A Minibinder Against an AMP-Dependent Synthetase/Ligase Domain

The most distinctive residue of this site is a loop aspartate, an acidic side chain that the starting binder meets with a salt bridge on a surface otherwise rich in methionine. The target is an AMP-dependent synthetase/ligase domain-containing protein from a Hyphomicrobiales bacterium, and the binder is a 72-residue minibinder. Structures and outcomes here are all computed, and no experiment stands behind them.

Target sequence: MPNTDVKISDESEILVKGENVMNGYFKDPDATKNAFSEEWLKTGDVGVFDKDDYLVITDRMKDIIVNSGGDNISPTKIETMLVMEPGINQAMVYGDGEKYLVAIIVIDTSFVNEMQPSKKIIDEALKRVNHQLSAIEKVKNYIIVDEEFTVENEMMTPSMKIKRYKVLEKYEDALRALYTI

Starting binder: ETELQRLARELIRLGKETDDPELRERAIDIIQQVKNFDPDSPESEQAMIEFLRRVVYIYREKVREERRRRRR

Co-folded model of the target and the binder:
Amino acid sequence: MPNTDVKISDESEILVKGENVMNGYFKDPDATKNAFSEEWLKTGDVGVFDKDDYLVITDRMKDIIVNSGGDNISPTKIETMLVMEPGINQAMVYGDGEKYLVAIIVIDTSFVNEMQPSKKIIDEALKRVNHQLSAIEKVKNYIIVDEEFTVENEMMTPSMKIKRYKVLEKYEDALRALYTI
Amino acid sequence: ETELQRLARELIRLGKETDDPELRERAIDIIQQVKNFDPDSPESEQAMIEFLRRVVYIYREKVREERRRRRR
């Protein structure tokens, strides 16, 4: 973006600084002018610069999981890795404030048959995905649900992003139960 | 189903099918961008659609080539 400086904070948030960032301060033109020219502003998005120096938005800050150790984890990356596995149609990762991550999984019934139970398929998929993940990103347990997340049931956006708190309204107790011995 | 959803689902299918881990990793990155995409205009949505069309075309060709290698 021309005339806009961009950097990544220690929390992985995209910060911007530039001419038009502070359009909301019109009540005091002098304060508005000074504020948007001098300060790094939070975008609410998580991002990285790739190897070609293009900015890639990887998540929303409000969607980031902070585990019990204070580590920031992007659930969308892990969820998309899971969805690329045979047998998984949809996945949502859970674990804010917890010691490890768990998932809710909608199976892809076109890949499941009587000869191979869905738990075995998902366990093998998780093993492959976890091998590529850092220790804090590993998904240690899961539940399988029958209901697909859709735009029609208000559990998914048109861009295929899962609406986390809509899903949690229904399944949070089941997900929390995965952490009890 | 929108055109964006259709193209994204096709890329996911191709990412599941490919033997090439770099293609799968790139597909994961692209799908993350789609999920976090918030169009501010019809032009920005159309640009994403055009981008996905090109990616899906490339992936179809790569997966087709992989299928030939597996049969030969």

The aspartate is Asp108 of the target, and its partner is Lys16 of the binder. Lys16 lies in helix 1 with Gln5, Arg9 and Ile12, which face target residues Pro158, Met160, Val83 and Met84. Helix 2 supplies Ile28, Ile31, Gln32, Lys35 and Asn36, which cover the target from Thr76 to Met84 and reach Thr58, Asp59 and Lys161.

The first step combined the mutations I28R and N36S, both in helix 2. The variant's predicted affinity showed a large loss, so the starting design stayed the best design so far. Ile28 had rested on Thr80, Met81 and Met84; Arg28 still touched all three and hydrogen-bonded to Gln132. Ser36 kept a hydrogen bond to the backbone of Thr58 but lost the one Asn36 had made to Lys161. Elsewhere, Lys16 lost its salt bridge with Asp108. A charged side chain probably suits the methionines poorly, though the pair cannot be separated.

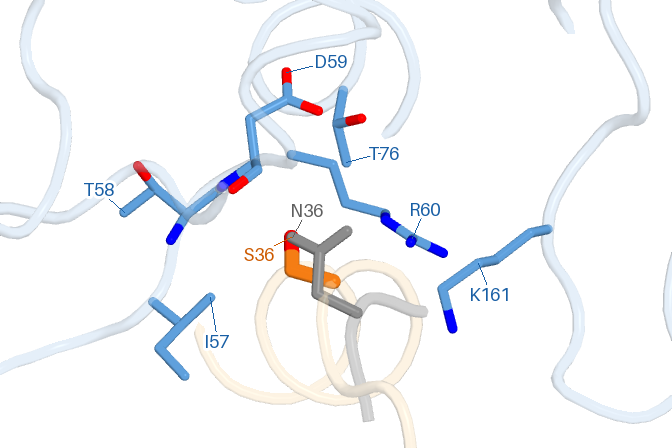
Close-up of N36S, with the old side chain in gray, the new one in orange and target residues including Thr58, Asp59 and Lys161 in blue. The close-ups each come from a single predicted structure, whose polar contacts are dashed; some don't hold up in repeat predictions, and the text doesn't count them.

The next step paired E25Q with K35R, again in helix 2. With these mutations adopted, the binder was predicted to bind the target about as before, and the best design so far did not change. Glu25 had no steady contact, and Gln25 made only a marginal one with Gln132. Lys35 had lain against Thr76, hydrogen-bonded to Thr80 and used its backbone to hydrogen-bond to Ser159. Arg35 kept the Thr80 bond and added one to the backbone of Met160, while losing the other two contacts. The like charge of lysine and arginine may explain the small effect.

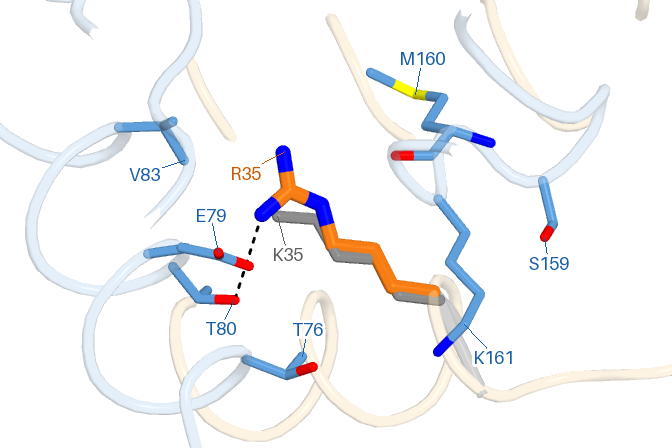
Close-up of K35R, with target residues including Thr76, Thr80, Ser159 and Met160.

I12V and I31V then trimmed one isoleucine in each helix. The variant was predicted to lose much of its affinity for the target, and it was set aside. Ile12 had covered Val83 and Met84, but Val12 reached only Met84. Ile31 had covered Thr80 and Met84, but Val31 reached only Thr80. The smaller side chains probably left part of the nonpolar surface uncovered.

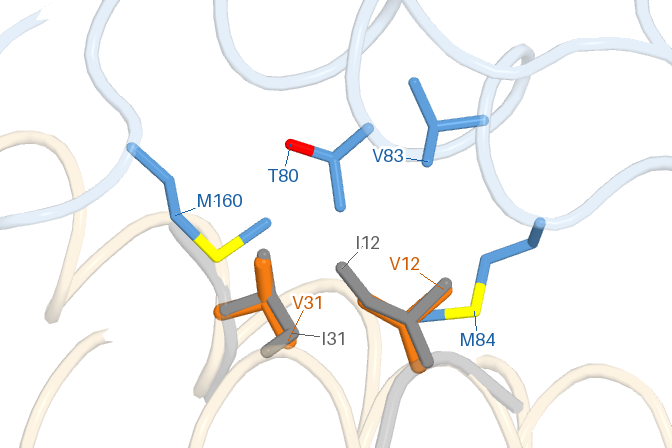
Close-up of I12V and I31V, with target residues Thr80, Val83, Met84 and Met160.

The binder was next altered by K35R and N36I, neighbors in helix 2. Its predicted grip on the target was plainly tightened, and this variant became the best design so far. Arg35 kept Lys35's contact with Thr76 and hydrogen bond to Thr80. Asn36 had hydrogen-bonded to the backbone of Thr58 and to Lys161; Ile36 gave up both bonds and spread over Ile57, Thr58, Asp59 and Arg60. A nonpolar side chain probably suits contact with Ile57. K35R had made little difference beside E25Q, which hints that N36I mattered more, without proving it.

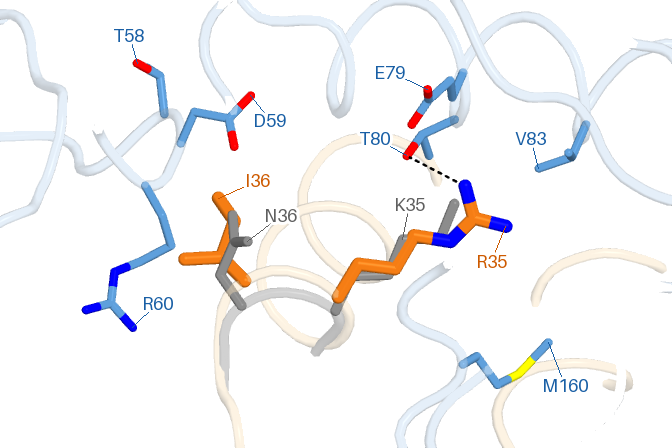
Close-up of N36I and K35R, with target residues including Thr58, Asp59, Arg60 and Thr80.

I12Y and I36N came next, the second restoring the original asparagine. The predicted affinity showed a large loss, and the best design so far was kept. Neither new side chain could be placed dependably, so only the old contacts can be discussed: Ile12 on Val83 and Met84, and Ile36 on the stretch from Ile57 to Arg60. Polar asparagine probably replaces that nonpolar cover poorly, but the effect of tyrosine cannot be split from it.

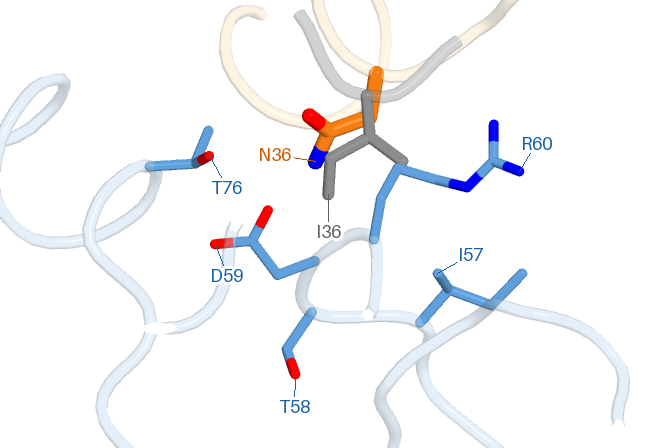
Close-up of I36N, laid onto the earlier design's pose, with target residues Ile57, Thr58, Asp59, Arg60 and Thr76.

The same two positions were changed again, this time by I12S and I36R. With both adopted, the binder was predicted to bind the target much more loosely, and neither was carried forward. The new contacts were again too uncertain to read. Serine is small and polar, so it probably could not replace Ile12 against Val83 and Met84; how much Arg36 contributed is unknown.

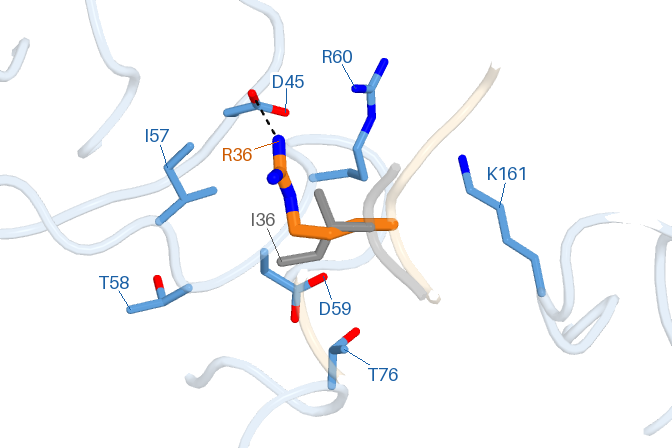
Close-up of I36R, with target residues including Ile57, Asp59, Arg60 and Lys161.

A8R and I12V followed, both in helix 1. This variant was predicted to lose a great deal of affinity for the target, and the best design so far stood. Ala8 had made only slight contact with Met160, whereas Ile12 covered Val83 and Met84. No reliable placement was obtained for either replacement. Valine's smaller size may again have cost contact, though the new arginine could equally be involved.

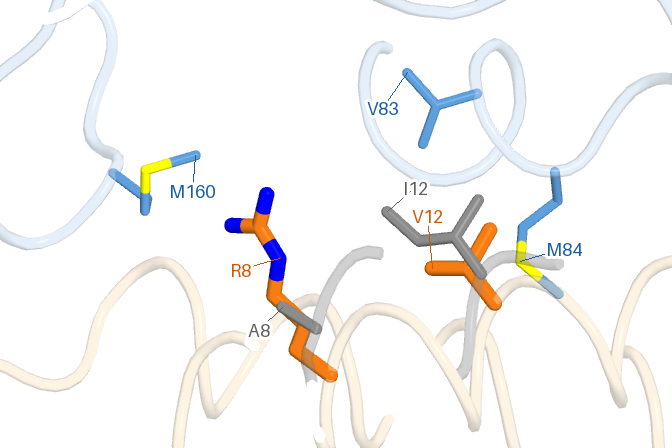
Close-up of I12V and A8R, with target residues Val83, Met84 and Met160.

The binder was then altered by Q5N in helix 1 and I36M in helix 2. Its predicted grip was loosened, by a plain rather than a large margin, and the variant was dropped. Met36 touched the same four residues as Ile36. Asn5 gained a hydrogen bond to the backbone of Pro158 but no longer lay against that proline, keeping only Met160, and nearby Leu4 lost Ser159. The shorter side chain at position 5 may have covered the target less well.

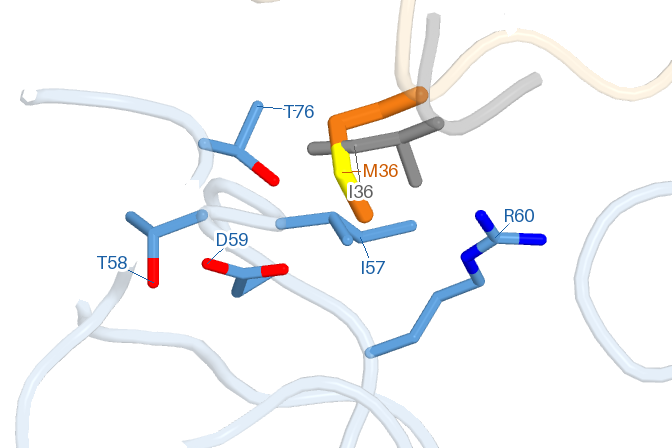
Close-up of I36M, with target residues Ile57, Thr58, Asp59, Arg60 and Thr76.

K16V and R35Y replaced a basic residue in each helix. The predicted affinity showed a large loss, and both basic residues were retained. Lys16 had lain along Met84 and Glu85, hydrogen-bonded to the backbone of Ile88 and formed the salt bridge with Asp108. Arg35 had contacted Thr76 and hydrogen-bonded to Thr80. The model did not settle the new side chains, but valine has no charge with which to answer Asp108, a likely part of the loss.

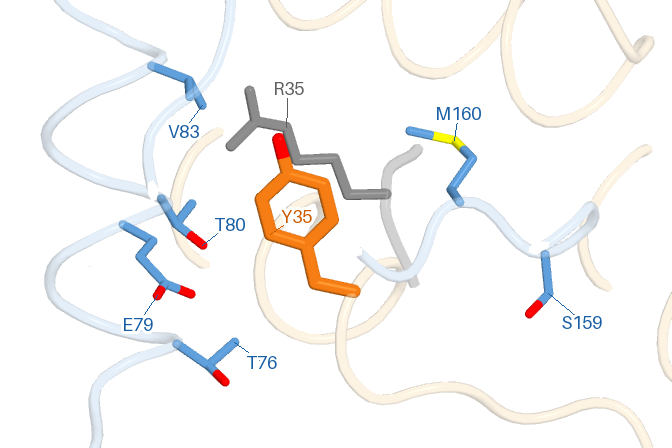
Close-up of R35Y, with target residues including Thr76, Thr80, Ser159 and Met160.

K16N was next tried with I28E. Once they were adopted, the binder was predicted to bind the target far more loosely, and the best design so far remained in place. The contacts of Asn16 and Glu28 could not be assigned with confidence. Asparagine is polar but uncharged, so it too would leave Asp108 without a salt bridge; the acidic residue at position 28 may have added to the harm.

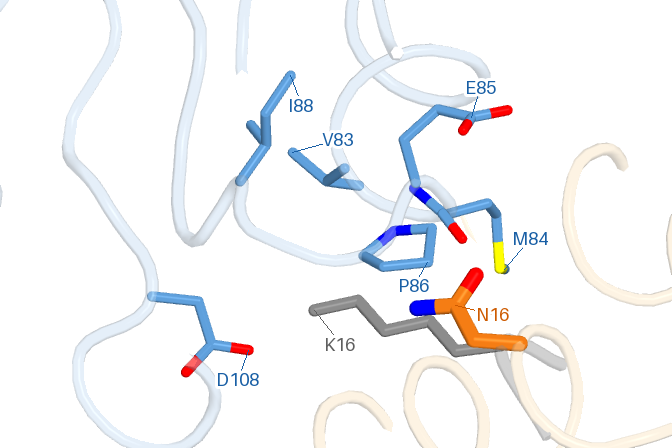
Close-up of K16N, laid onto the earlier design's pose, with target residues including Met84, Glu85, Ile88 and Asp108.

Q5I and R9N, both in helix 1, made up the following step. The variant was predicted to gain affinity for the target, a plain improvement, and became the best design so far. Gln5 had touched Pro158 and Met160; Ile5 touched both and added Met156. Arg9 had formed a salt bridge with Glu148 and lain against Met160, while Asn9 kept only a slight contact with Met160. Nonpolar isoleucine probably suits the proline and methionines, but the share due to R9N is unknown.

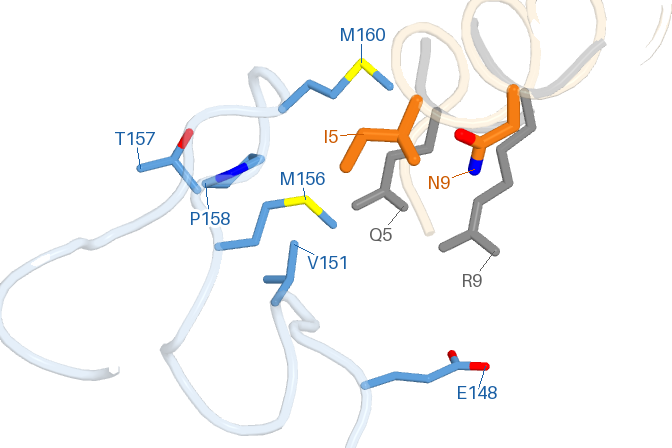
Close-up of Q5I and R9N, with target residues including Glu148, Met156, Pro158 and Met160.

I12L and I28L then exchanged two isoleucines for leucines. The binder's predicted grip on the target was greatly loosened, and the isoleucines stayed. Leu12 still met Val83 and Met84, and Leu28 still met Thr80, Met81 and Met84. Ala27 lost Met84, while Lys16 gained a hydrogen bond to the backbone of Val83. These contacts do not account for so large a drop.

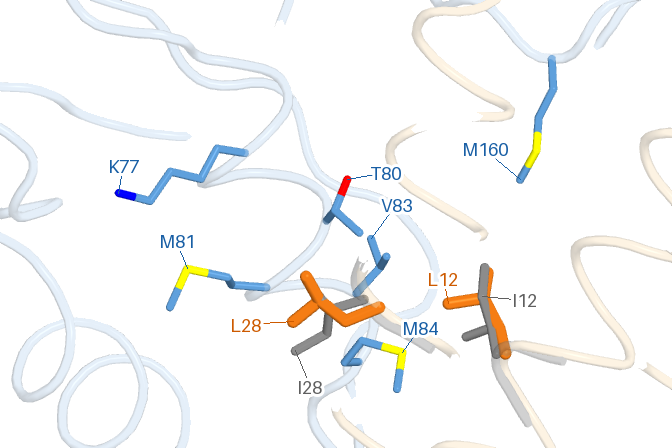
Close-up of I28L and I12L, with target residues including Thr80, Met81, Val83 and Met84.

N9R, which restored the original arginine, was joined by I12F. The predicted affinity showed a large loss, and the variant was rejected. Asn9 had made only slight contact with Met160, and Ile12 had kept its place on Val83 and Met84. Neither replacement was positioned reliably. Phenylalanine's aromatic bulk may be unsuited to position 12, but Arg9 had not been tested alone beside Ile5.

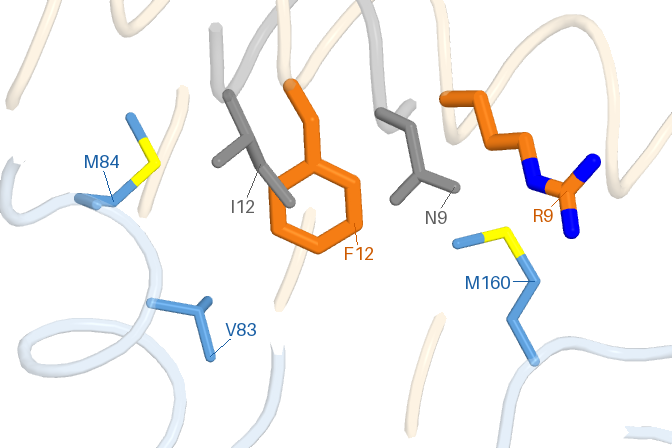
Close-up of I12F and N9R, with target residues Val83, Met84 and Met160.

D38E and P39L moved the work to the loop after helix 2. With them, the binder was predicted to bind the target about as before, and the best design so far was left unchanged. Glu38 kept the salt bridge that Asp38 had formed with Arg60, as its equal charge would allow. Leu39 made less contact with Ser159 than Pro39 had, while Phe37 gained contact with Ile57.

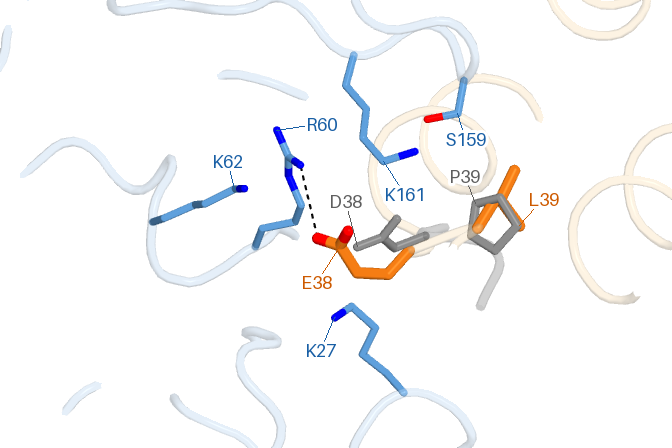
Close-up of D38E and P39L, with target residues including Arg60, Ser159 and Lys161.

D38E returned, now with I36R. This variant was predicted to lose much of its affinity for the target, and it was not carried forward. Ile36 had touched Thr58 and Asp59; Arg36 touched Ile57 and Asp59. Glu38 lost the salt bridge with Arg60 and only grazed Lys62 and Lys161, while Gln32 and Gln33 lost hydrogen bonds to the backbones of Thr58 and Ile57. A second positive charge near Arg60 was probably unwelcome. Because D38E had been nearly neutral beside P39L, suspicion falls on I36R.

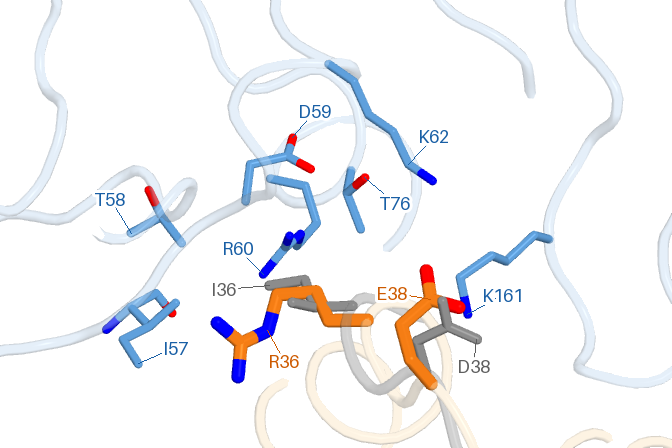
Close-up of I36R and D38E, with target residues including Ile57, Asp59, Arg60 and Lys62.

The binder was altered once more by D38E, together with Q32I in helix 2. Its predicted grip on the target was plainly tightened, and the variant became the best design so far. Gln32 had hydrogen-bonded to the backbone of Thr58 and touched Lys77; Ile32 gave up the bond and covered Lys77 and Thr80. Glu38 held its salt bridge with Arg60 and also lay against it. The added nonpolar contact at position 32 may have helped, although Q32I was never tested alone.

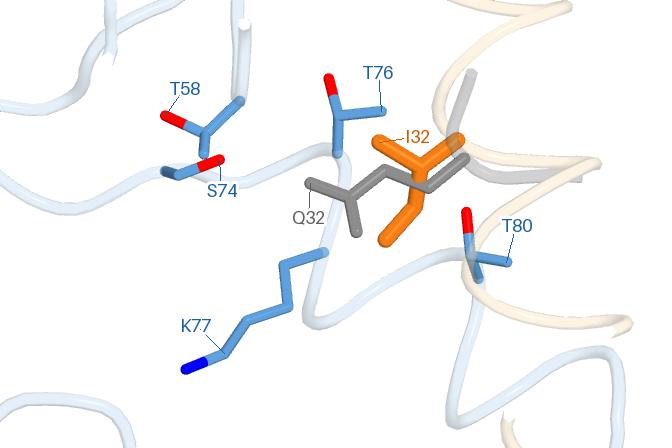
Close-up of Q32I, with target residues Thr58, Ser74, Thr76, Lys77 and Thr80.

That variant was the overall best, predicted to bind far better than the starting design. It carries Q5I, R9N, Q32I, K35R, N36I and D38E.

Final binder: ETELIRLANELIRLGKETDDPELRERAIDIIIQVRIFEPDSPESEQAMIEFLRRVVYIYREKVREERRRRRR

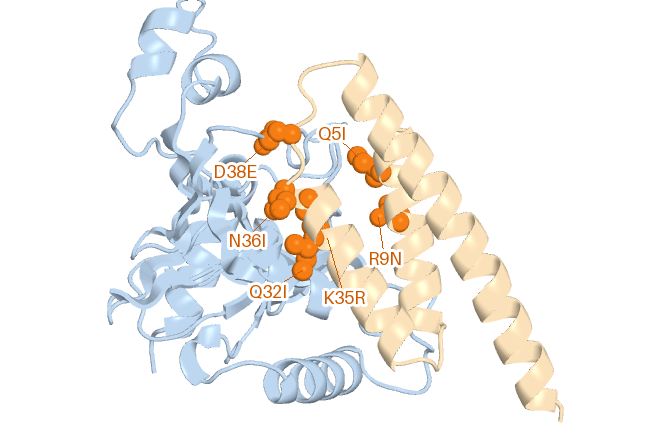
The whole final complex, with the target in pale blue, the binder in pale orange and the side chains that differ from the start as orange spheres.

The predictions favor a binder that answers this target's methionine-rich surface with well-fitted nonpolar side chains and keeps charge for a few defined partners. In helix 1, isoleucine is favored at position 12, against Val83 and Met84: valine, leucine, serine, tyrosine and phenylalanine all came with large losses, though always beside another mutation. Isoleucine at position 5 suits Met156, Pro158 and Met160. Lysine is favored at position 16, where it meets Asp108; valine and asparagine, neither able to form that salt bridge, both accompanied large losses.

In helix 2, isoleucine is favored at position 28, against Thr80, Met81 and Met84; arginine, glutamate and leucine there all belonged to much weaker variants. Isoleucine also appears best at position 36, near Ile57 to Asp59, where arginine is the choice to avoid most clearly and serine, asparagine and methionine also fared worse in combination. Position 32 seems to accept isoleucine against Lys77 and Thr80. Position 35 tolerates lysine or arginine, either of which can hydrogen-bond to Thr80, and an acidic residue at position 38 can pair with Arg60. Since every step changed two residues, these preferences are best treated as guides for single-mutation tests.